Mutating a nanobody against an ArsR-type helix-turn-helix protein

The target is an HTH arsR-type domain-containing protein from a Poribacteria bacterium, or possibly one domain of it: MVLFLILCREECCVCELEAITGWEQSRISHQLRLLRLSGLVESRREGKYVIYFVPERIKEDELFRAIYHRAELPSEIVDKIRFVKSLRMRESGETEASRGAMANG

The starting binder is a nanobody (VHH): QVQLQESGGGLVQAGGSLRLSCAGSGRSLAGYSMAWFRQAPGKEREFVSSIRSDDGGTVYRDSVKGRFTIARDNAANAVYLQMNSLKPEDTAVYYCAAVNLRTASFYWGQGTQVTVSS

A model of the two together, with the target as the first chain:
């Protein structure tokens, strides 16, 4: 349940899920396998990383929307998701450090 | 194990400036991406800014863009948040956080109070 709820908010690779949950990689990989076999989670390759996500068809499914809207993540997990997401806003290989665009507007 | 300690908070008039510091101890921050969060009374903690460990890339929440600047100083084992043009809505406890995605290590500081009076 926790990994599914995290992936509903933000797509992640395994290392990101490890950092967010504090779980060992083997536990995460096992649960991702179960979620993929059930059709709830899919993956795609981006460079050297495998990115896990919940497809939009699942998020829009009436049964899963009812469960998702009633389930809550601990606030610390939500904060960690936000931090991790901020590190990936420039995943296409671009960084904002040398541009100053975000600081200058 | 990293321990994070924020400092530099205080009371300031609207339009003023403060510089927050986050000092790391126990281990170098060089491998860590760093972030600032803040929490006003009765509200959820919110993301303010981050700086990536690998390339120094920075991100800011929209409401602080152009006013706040995050910077890293590896020699001092610290990260800073320069806050200019402060507004009463910036009043909060500010927290420093560190993450190393390669080791899956996540740390939080204890917080420093910033109060902006009108």
């Amino acid at each position: 349940m926790v990994l599914f709820l995290i992936l509903c908010r933000e797509e992640c690779c395994v290392c990101e899920l490890e950092a967010i949950t504090g779980w060992e990689q083997s536990r995460i990989s096992h649960q991702l396998r179960l979620l993929r076999l059930s059709g709830l989670v899919e993956s795609r390759r981006e460079g050297k990383y495998v990115i896990y996500f919940v497809p939009e068809r699942i998020k829009e499914d009436e049964l899963f929307r009812a469960i998702y809207h009633r389930a809550e993540l601990p606030s610390e997990i939500v904060d960690k998701i936000r931090f991790v997401k901020s590190l990936r806003m420039r995943e296409s290989g671009e960084t904002e450090a040398s541009r100053g665009a975000m600081a200058n507007g | 194990q990293v321990q994070l300690q924020e400092s530099g908070g205080g009371l300031v008039q609207a339009g003023g400036s403060l510089r927050l510091s986050c000092a790391g101890s126990g281990r170098s921050l060089a491998g860590y991406s760093m972030a600032w969060f803040r929490q006003a009374p009765g509200k959820e903690r919110e993301f303010v800014s981050s700086i990536r460990s690998d390339d120094g890339g920075t991100v800011y929440r929209d409401s602080v863009k152009g006013r706040f600047t995050i910077a890293r100083d590896n020699a001092a084992n610290a990260v800073y948040l320069q806050m200019n043009s402060l507004k009463p809505e910036d009043t909060a406890v500010y927290y420093c956080a560190a993450v190393n995605l390669r080791t899956a290590s996540f740390y939080w500081g204890q917080g420093t109070q910033v109060t902006v009076s009108s």

The site on the target includes helical residues E16, E18, D79, K80, F83, S86 and L87, and a loop stretch from M89 onward. At the start, binder A35, F37, A97, V99 and F106 surround target F83. Binder S33 and R52 rest against target L87, binder S50 hydrogen-bonds to target S86, and binder R45 forms a salt bridge with target D79. Numbering runs sequentially along each chain and follows no antibody scheme.

All structures and changes in binding described here are computed predictions, not measurements. Every mutation is in the binder, and each variant is compared with the parent sequence, the best design up to that point.

The variant S33G+R52Q+G56K+G57P ranks far lower than the starting design. No reliable binding geometry emerges for it. In the parent, S33 in CDR1 and R52 in CDR2 both lie against target L87, and R52 also hydrogen-bonds to its backbone. Shortening both may loosen that grip, while replacing two glycines, one with rigid proline, may constrain the CDR2 turn.

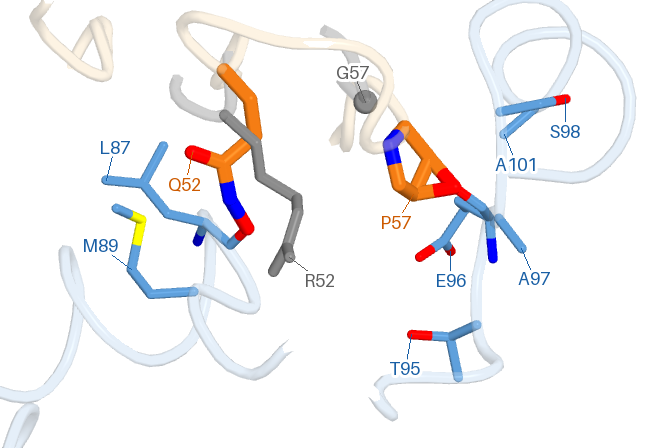
R52Q and G57P near target L87, M89 and A101, with old side chains in gray, new ones in orange and target residues in blue. Dashes in these pictures mark polar contacts in a single prediction; a bond that most other predictions lack is treated as absent in the text.

S33F+D55E+G56S+G57A is expected to be a much weaker binder. Its placement on the target is uncertain. Of these positions only 33 has a steady contact in the parent, with target L87. Phenylalanine might crowd that spot, but the CDR2 mutations could matter through loop shape alone.

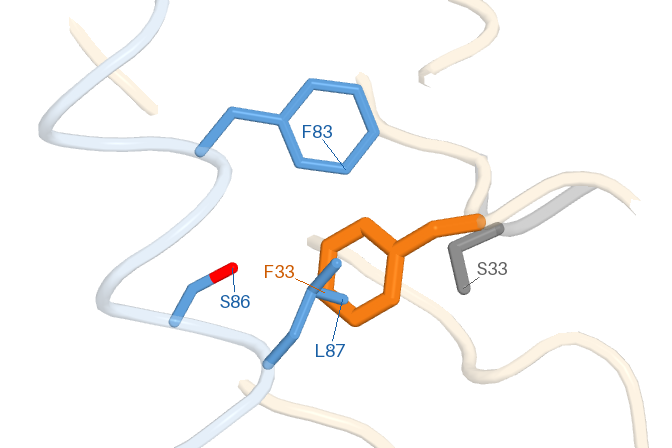
S33F beside target F83, S86 and L87, with the variant overlaid on the parent's pose.

S33H+G57N+V99T+A104G is expected to enhance affinity. Histidine at 33 keeps the contact with target L87 and extends to target F83. Position 57 has no steady contact as glycine, but as asparagine it hydrogen-bonds to the backbone of target M89 and lies against target R90. In CDR3, T99 meets target F83 as the similarly shaped valine does, while G104 trades packing on target E18 for glancing contacts. The added contacts at 33 and 57 are plausible sources of the gain, though neither is tested alone. This variant becomes the parent sequence.

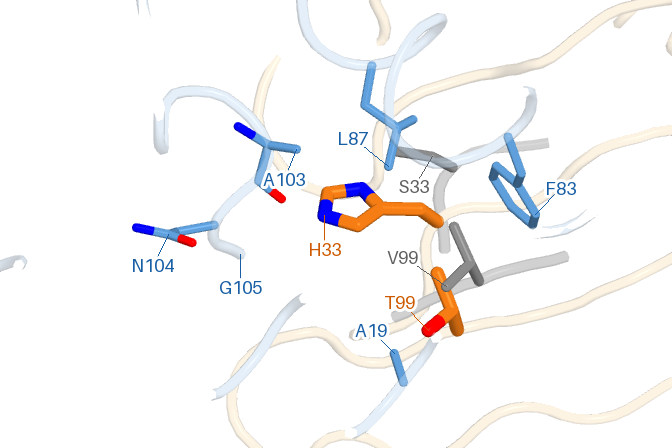
S33H and V99T with target A19, F83 and L87.

With H33V+L101N+G104H, the design ranks much lower. The prediction settles on no convincing complex. In the parent, H33 spans target F83 and L87, and L101 in CDR3 lies against target E16 and N104. Valine has less reach than histidine, asparagine is more polar than leucine, and histidine at 104 adds bulk near target C15, E18 and A19. Any of these could contribute.

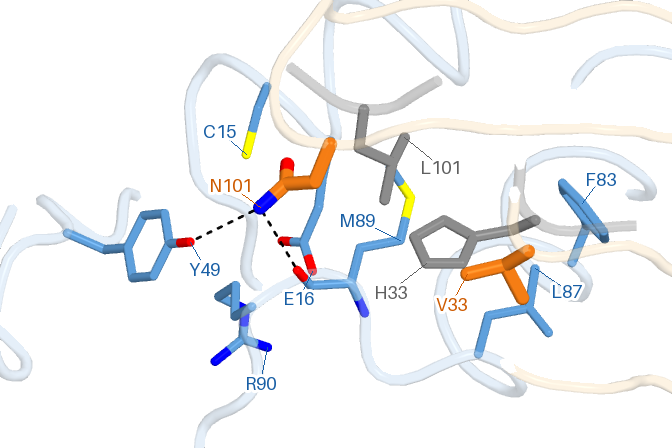
L101N and H33V among target C15, E16, F83 and L87.

A large reduction in affinity is expected for A98L+R102K+F106R, all in CDR3. The variant has no dependable docking position. The parent's F106 lies against target K80 and F83, so arginine would remove an aromatic partner and bring a positive charge near a lysine. That is a reasonable suspect, although A98L also adds bulk close to target F83.

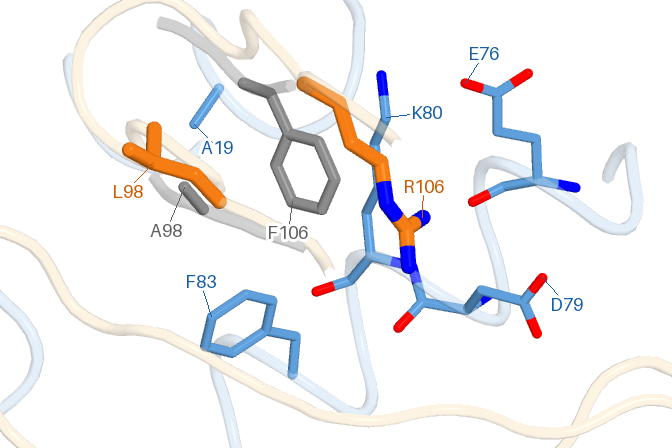
F106R and A98L near target D79, K80 and F83, with the variant placed on the parent's pose.

T99A+S105T ranks lower. Alanine at 99 still touches target F83, T105 loses the serine's faint contact with target A19, and the binder shifts. Binder S50 leaves target F83 and binder L101 moves from target E16 to A19, while binder F37 picks up target R82. A smaller residue at 99 may support the target's aromatic ring less well, but the two mutations are not separated.

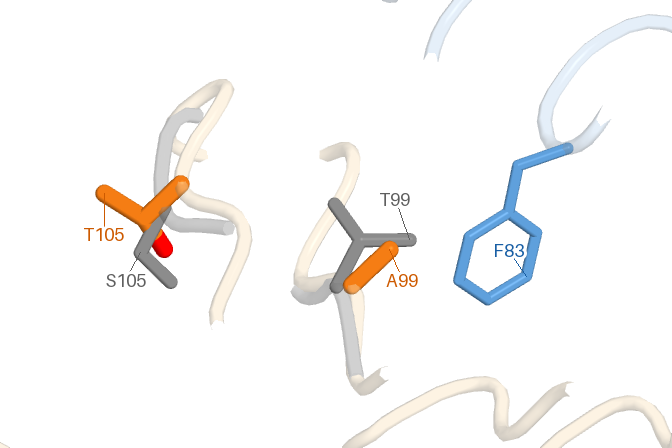
T99A and S105T with target F83, the parent binder superimposed on the variant's pose.

R52L+T58L+L101Y+G104H is expected to bind far more weakly. No trustworthy arrangement of the two chains appears. Leucine at 52 would remove a like-charge approach to target R90, but it cannot make arginine's side-chain hydrogen bond to the backbone of target L87. Tyrosine at 101 and histidine at 104 also enlarge CDR3 where it faces target E16 and E18, and may fit poorly there.

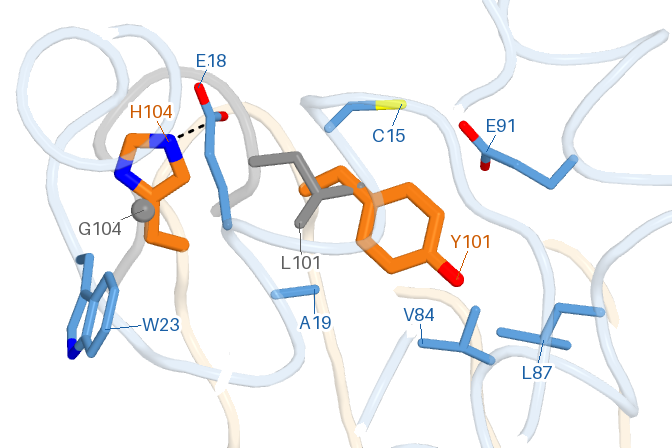
L101Y and G104H near target C15, E18, A19, V84 and L87.

N57Q+L101M is expected to reduce affinity. Glutamine carries the same amide as asparagine on a longer arm, yet it holds neither the backbone of target M89 nor target R90. Methionine at 101 spreads across target E16, A19, L87 and M89. The binder shifts, giving its R52 new hydrogen bonds but breaking the salt bridge between its D55 and target R90. The wider reach of M101 apparently does not compensate for what CDR2 gives up.

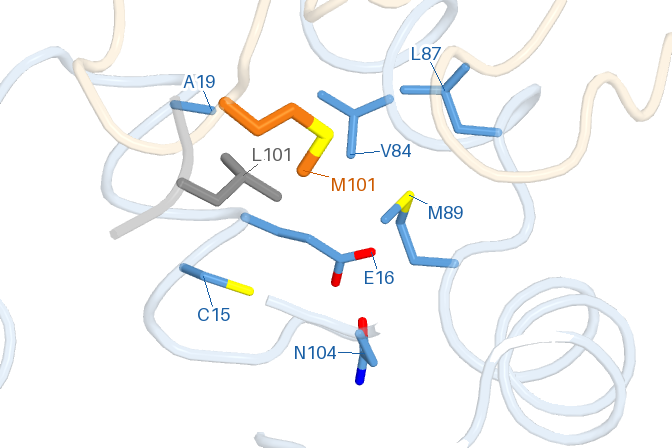
L101M among target E16, A19, L87 and M89.

S53N+R102I+S105E ranks higher. Serine 53 in CDR2 has no steady partner, whereas asparagine rests against G105, the target's last residue, and hydrogen-bonds to its backbone. Isoleucine at 102 extends the arginine's contact with target G105 to target N104. Binder E105 only grazes target A19, as the serine does. A better hold on the target's tail may explain the gain, and all three mutations pass into the parent sequence.

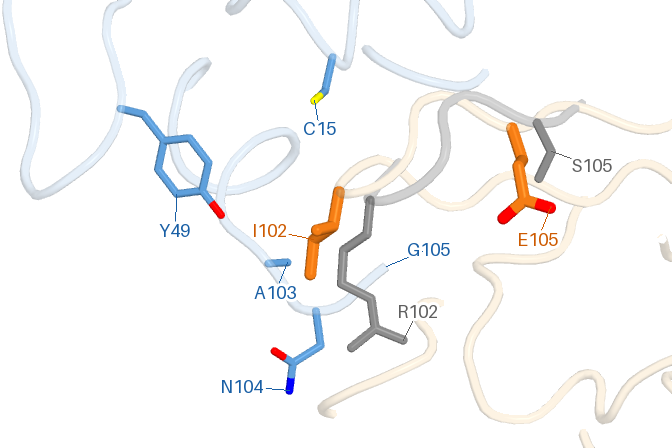
R102I and S105E with target C15, Y49, A103, N104 and G105.

The combination G31L+D54A+D55N is expected to reduce affinity sharply. Neutral asparagine at 55 loses the aspartate's salt bridge to target R90, and neither L31 nor A54 finds a steady partner. The binder moves, and its H33, N53 and I102 lose contacts with the target's tail. Removing negative charge near a target arginine is a plausible cause, though the tail may matter as well.

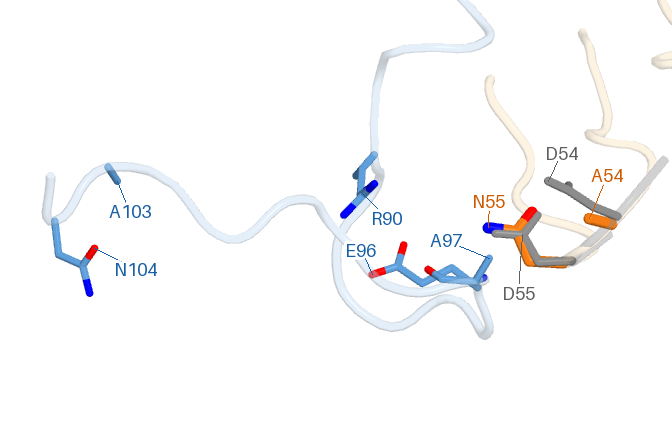
D55N and D54A near target R90, E96 and A97.

Y32Q+N57T+V59M ranks far below the parent. Threonine at 57 lies against target R90 but lacks asparagine's hydrogen bond to the backbone of target M89. Methionine at 59 meets target S86 and M89 just as valine does, and position 32 has no steady target contact either way. The lost bond may contribute, but the contacts do not fully explain so large a drop.

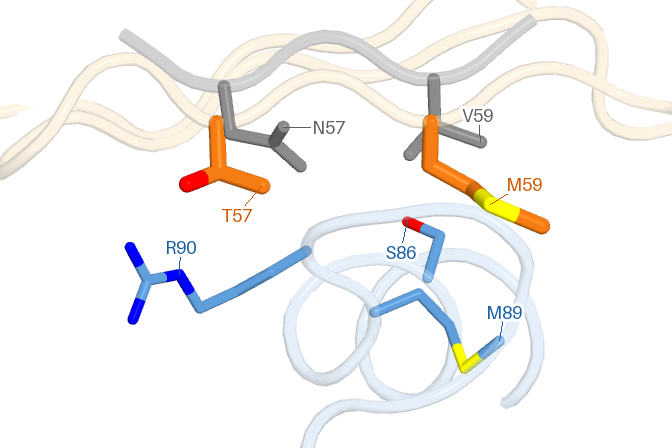
V59M and N57T beside target S86, M89 and R90.

A much weaker binder is expected from S50R+N100G. The parent's small S50 sits against target F83 and hydrogen-bonds to target S86. Arginine instead bonds to the backbone of target S86 and M89 and leans on target L87, leaving F83. Binder N53 and N57 lose their backbone hydrogen bonds to the target, and G100 loses a light touch on target G105. The long arginine may make its own contacts at its neighbors' expense.

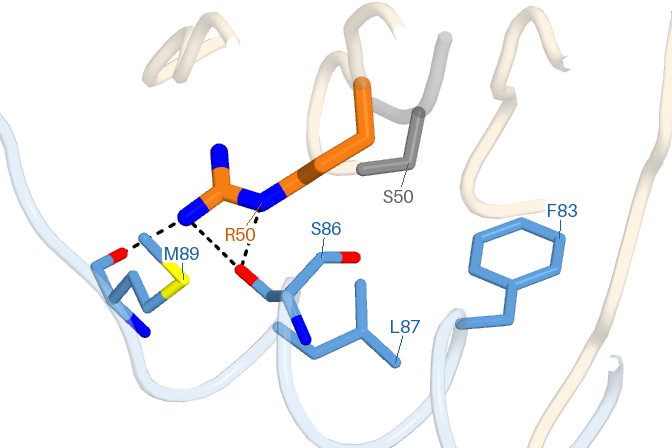
S50R with target F83, S86, L87 and M89.

G31S+T103R is expected to be a stronger binder. Both positions remain peripheral: S31 brushes target N104 and G105, and R103 grazes target E18, as the threonine does. Arginine suits an acidic neighborhood, but no salt bridge appears. Elsewhere, binder F47, N57 and I102 gain packing on target R82, R90 and A103, respectively, while binder N53 loses its hydrogen bond to the tail. The benefit may therefore be indirect. This variant is the new parent sequence.

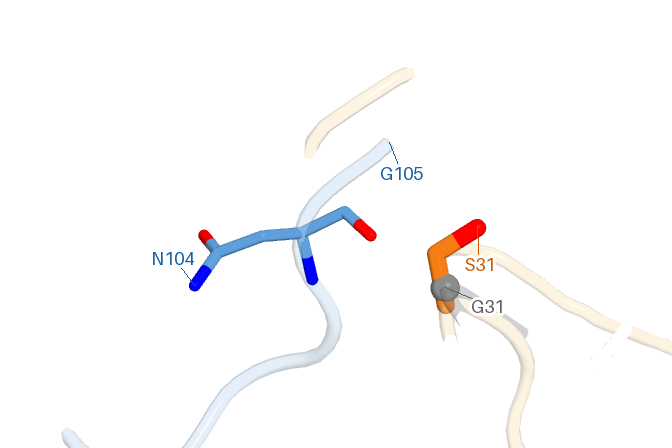
G31S next to target N104 and G105.

For N53D+N57D+F106I, the ranking is far lower. Its binding mode is unresolved. The parent's N57 hydrogen-bonds to both target R90 and the backbone of target M89. Aspartate might suit the arginine, but it lacks the amide's ability to donate a hydrogen bond. Isoleucine at 106 stays hydrophobic while giving up the flat ring that lies against target K80 and F83. Either loss could matter.

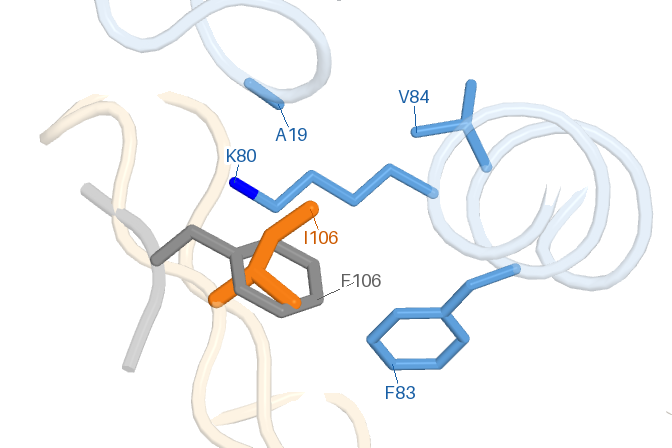
F106I near target A19, K80, F83 and V84.

D54E+F106A is expected to lower affinity greatly. The model cannot place this binder with confidence. D54E keeps the charge at a position that only skims target A101 and M102, whereas F106A removes the whole ring from beside target K80 and F83. The missing ring is the likelier cause, though it is not isolated.

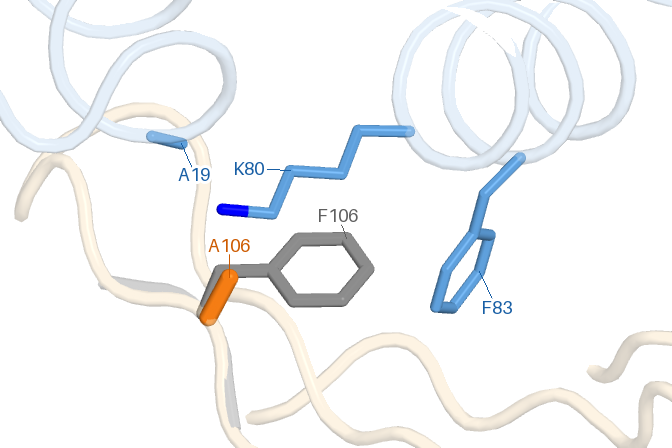
F106A with target A19, K80 and F83, the variant superimposed on the parent's pose.

R52L+L101D also ranks far lower. Again no credible complex forms. In this parent, R52 hydrogen-bonds to the backbone of target L87 and A101, which a leucine side chain cannot do. Binder L101 lies against target E16 and V84, where aspartate would bring a negative charge beside a glutamate and a hydrophobic side chain. Both mutations look chemically unfavorable.

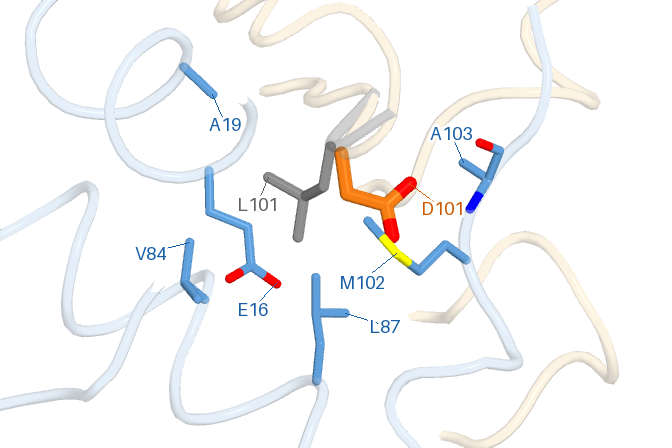
L101D near target E16, A19, V84 and L87, with the variant shown in the parent's pose.

N53Y+N100L+L101V is expected to be a considerably weaker binder. Y53 and L100 lose the light contacts that the asparagines make with the target's tail. The shorter V101 meets target A19 in place of E16 and V84. Binder F47 and S50 also lose their packing on target R82 and F83, and binder W108 loses its hydrogen bond to target E76. This suggests that mutations in the loops can unsettle framework contacts too.

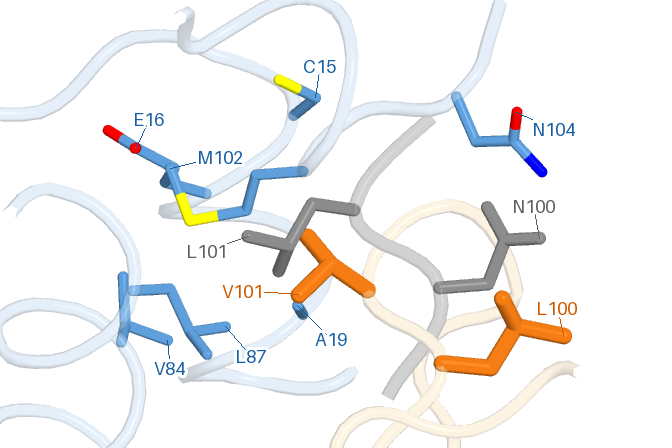
L101V and N100L among target E16, A19, V84 and N104.

Affinity is expected to fall steeply with N100W+L101H+F106D. The binder adopts a different pose, in which H101 meets target E96 instead of E16 and V84, and W100 has no steady partner. D106 still touches target K80 and F83 and adds a salt bridge to the lysine. In this combination, a complementary charge does not appear to make up for the lost ring and the displaced leucine contacts.

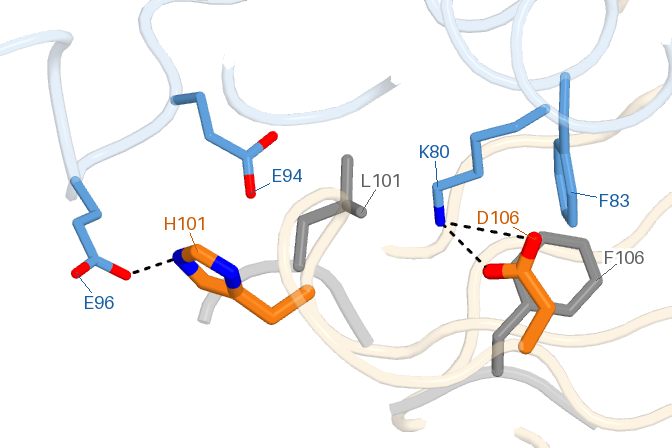
L101H and F106D with target K80, F83, E94 and E96, the parent binder overlaid on the variant's pose.

H33M+N57Y ranks much lower than the parent. Its position on the target remains unsettled. Flexible methionine replaces the ring that spans target F83 and L87, and bulky tyrosine replaces the compact amide bonded to target M89 and R90. Both contact patches may be disturbed, and their shares in the loss cannot be told apart.

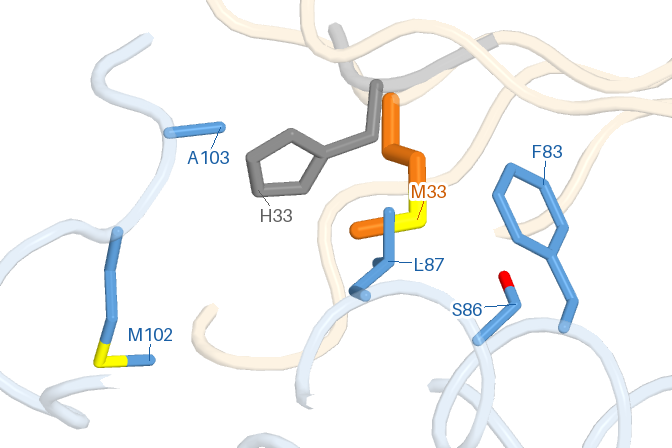
H33M beside target F83, S86 and L87, with the variant set on the parent's pose.

The best design overall carries G31S+S33H+S53N+G57N+V99T+R102I+T103R+A104G+S105E. It ranks far higher than the starting nanobody, and its interface is predicted with confidence.

Its sequence is: QVQLQESGGGLVQAGGSLRLSCAGSGRSLASYHMAWFRQAPGKEREFVSSIRNDDGNTVYRDSVKGRFTIARDNAANAVYLQMNSLKPEDTAVYYCAATNLIRGEFYWGQGTQVTVSS

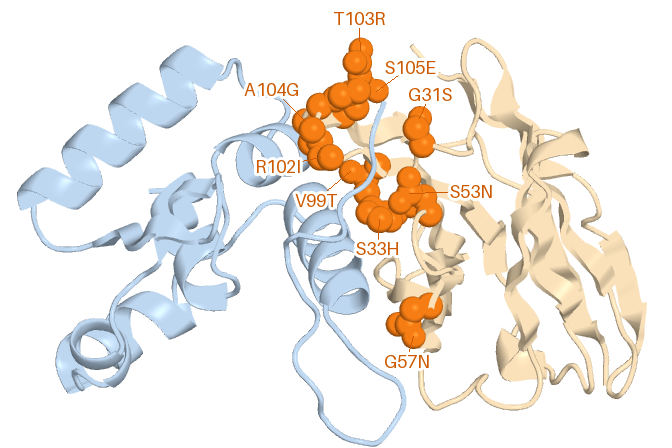
The final complex, with the target in pale blue, the binder in pale orange and side chains that differ from the start as orange spheres.

The predictions favor a binder that encloses target F83 with a mix of rings and small side chains: H33, F37 and F106, together with A35, S50, A97 and T99. They also favor leucine at binder position 101, against target E16 and V84. Every variant that replaces F106 or L101 ranks lower, although each carries other mutations too.

Around this core, the favored design offers polar groups of the right length. Binder S50 hydrogen-bonds to target S86, R52 to the backbone of target L87 and A101, and N57 to target R90 and the backbone of M89. Binder R45, D55 and K65 pair with the opposite charges of target D79, R90 and E91, while W108 bonds to target E76 and I102 rests on the target's tail. These framework residues are never mutated, so their importance is inferred from contacts alone.

With the caution that mutations are only compared in groups, the predictions argue against removing the ring at binder position 106, exchanging leucine at 101, putting a long side chain at 50, or giving up the arginine at 52, the negative charge at 55 or the short amide at 57.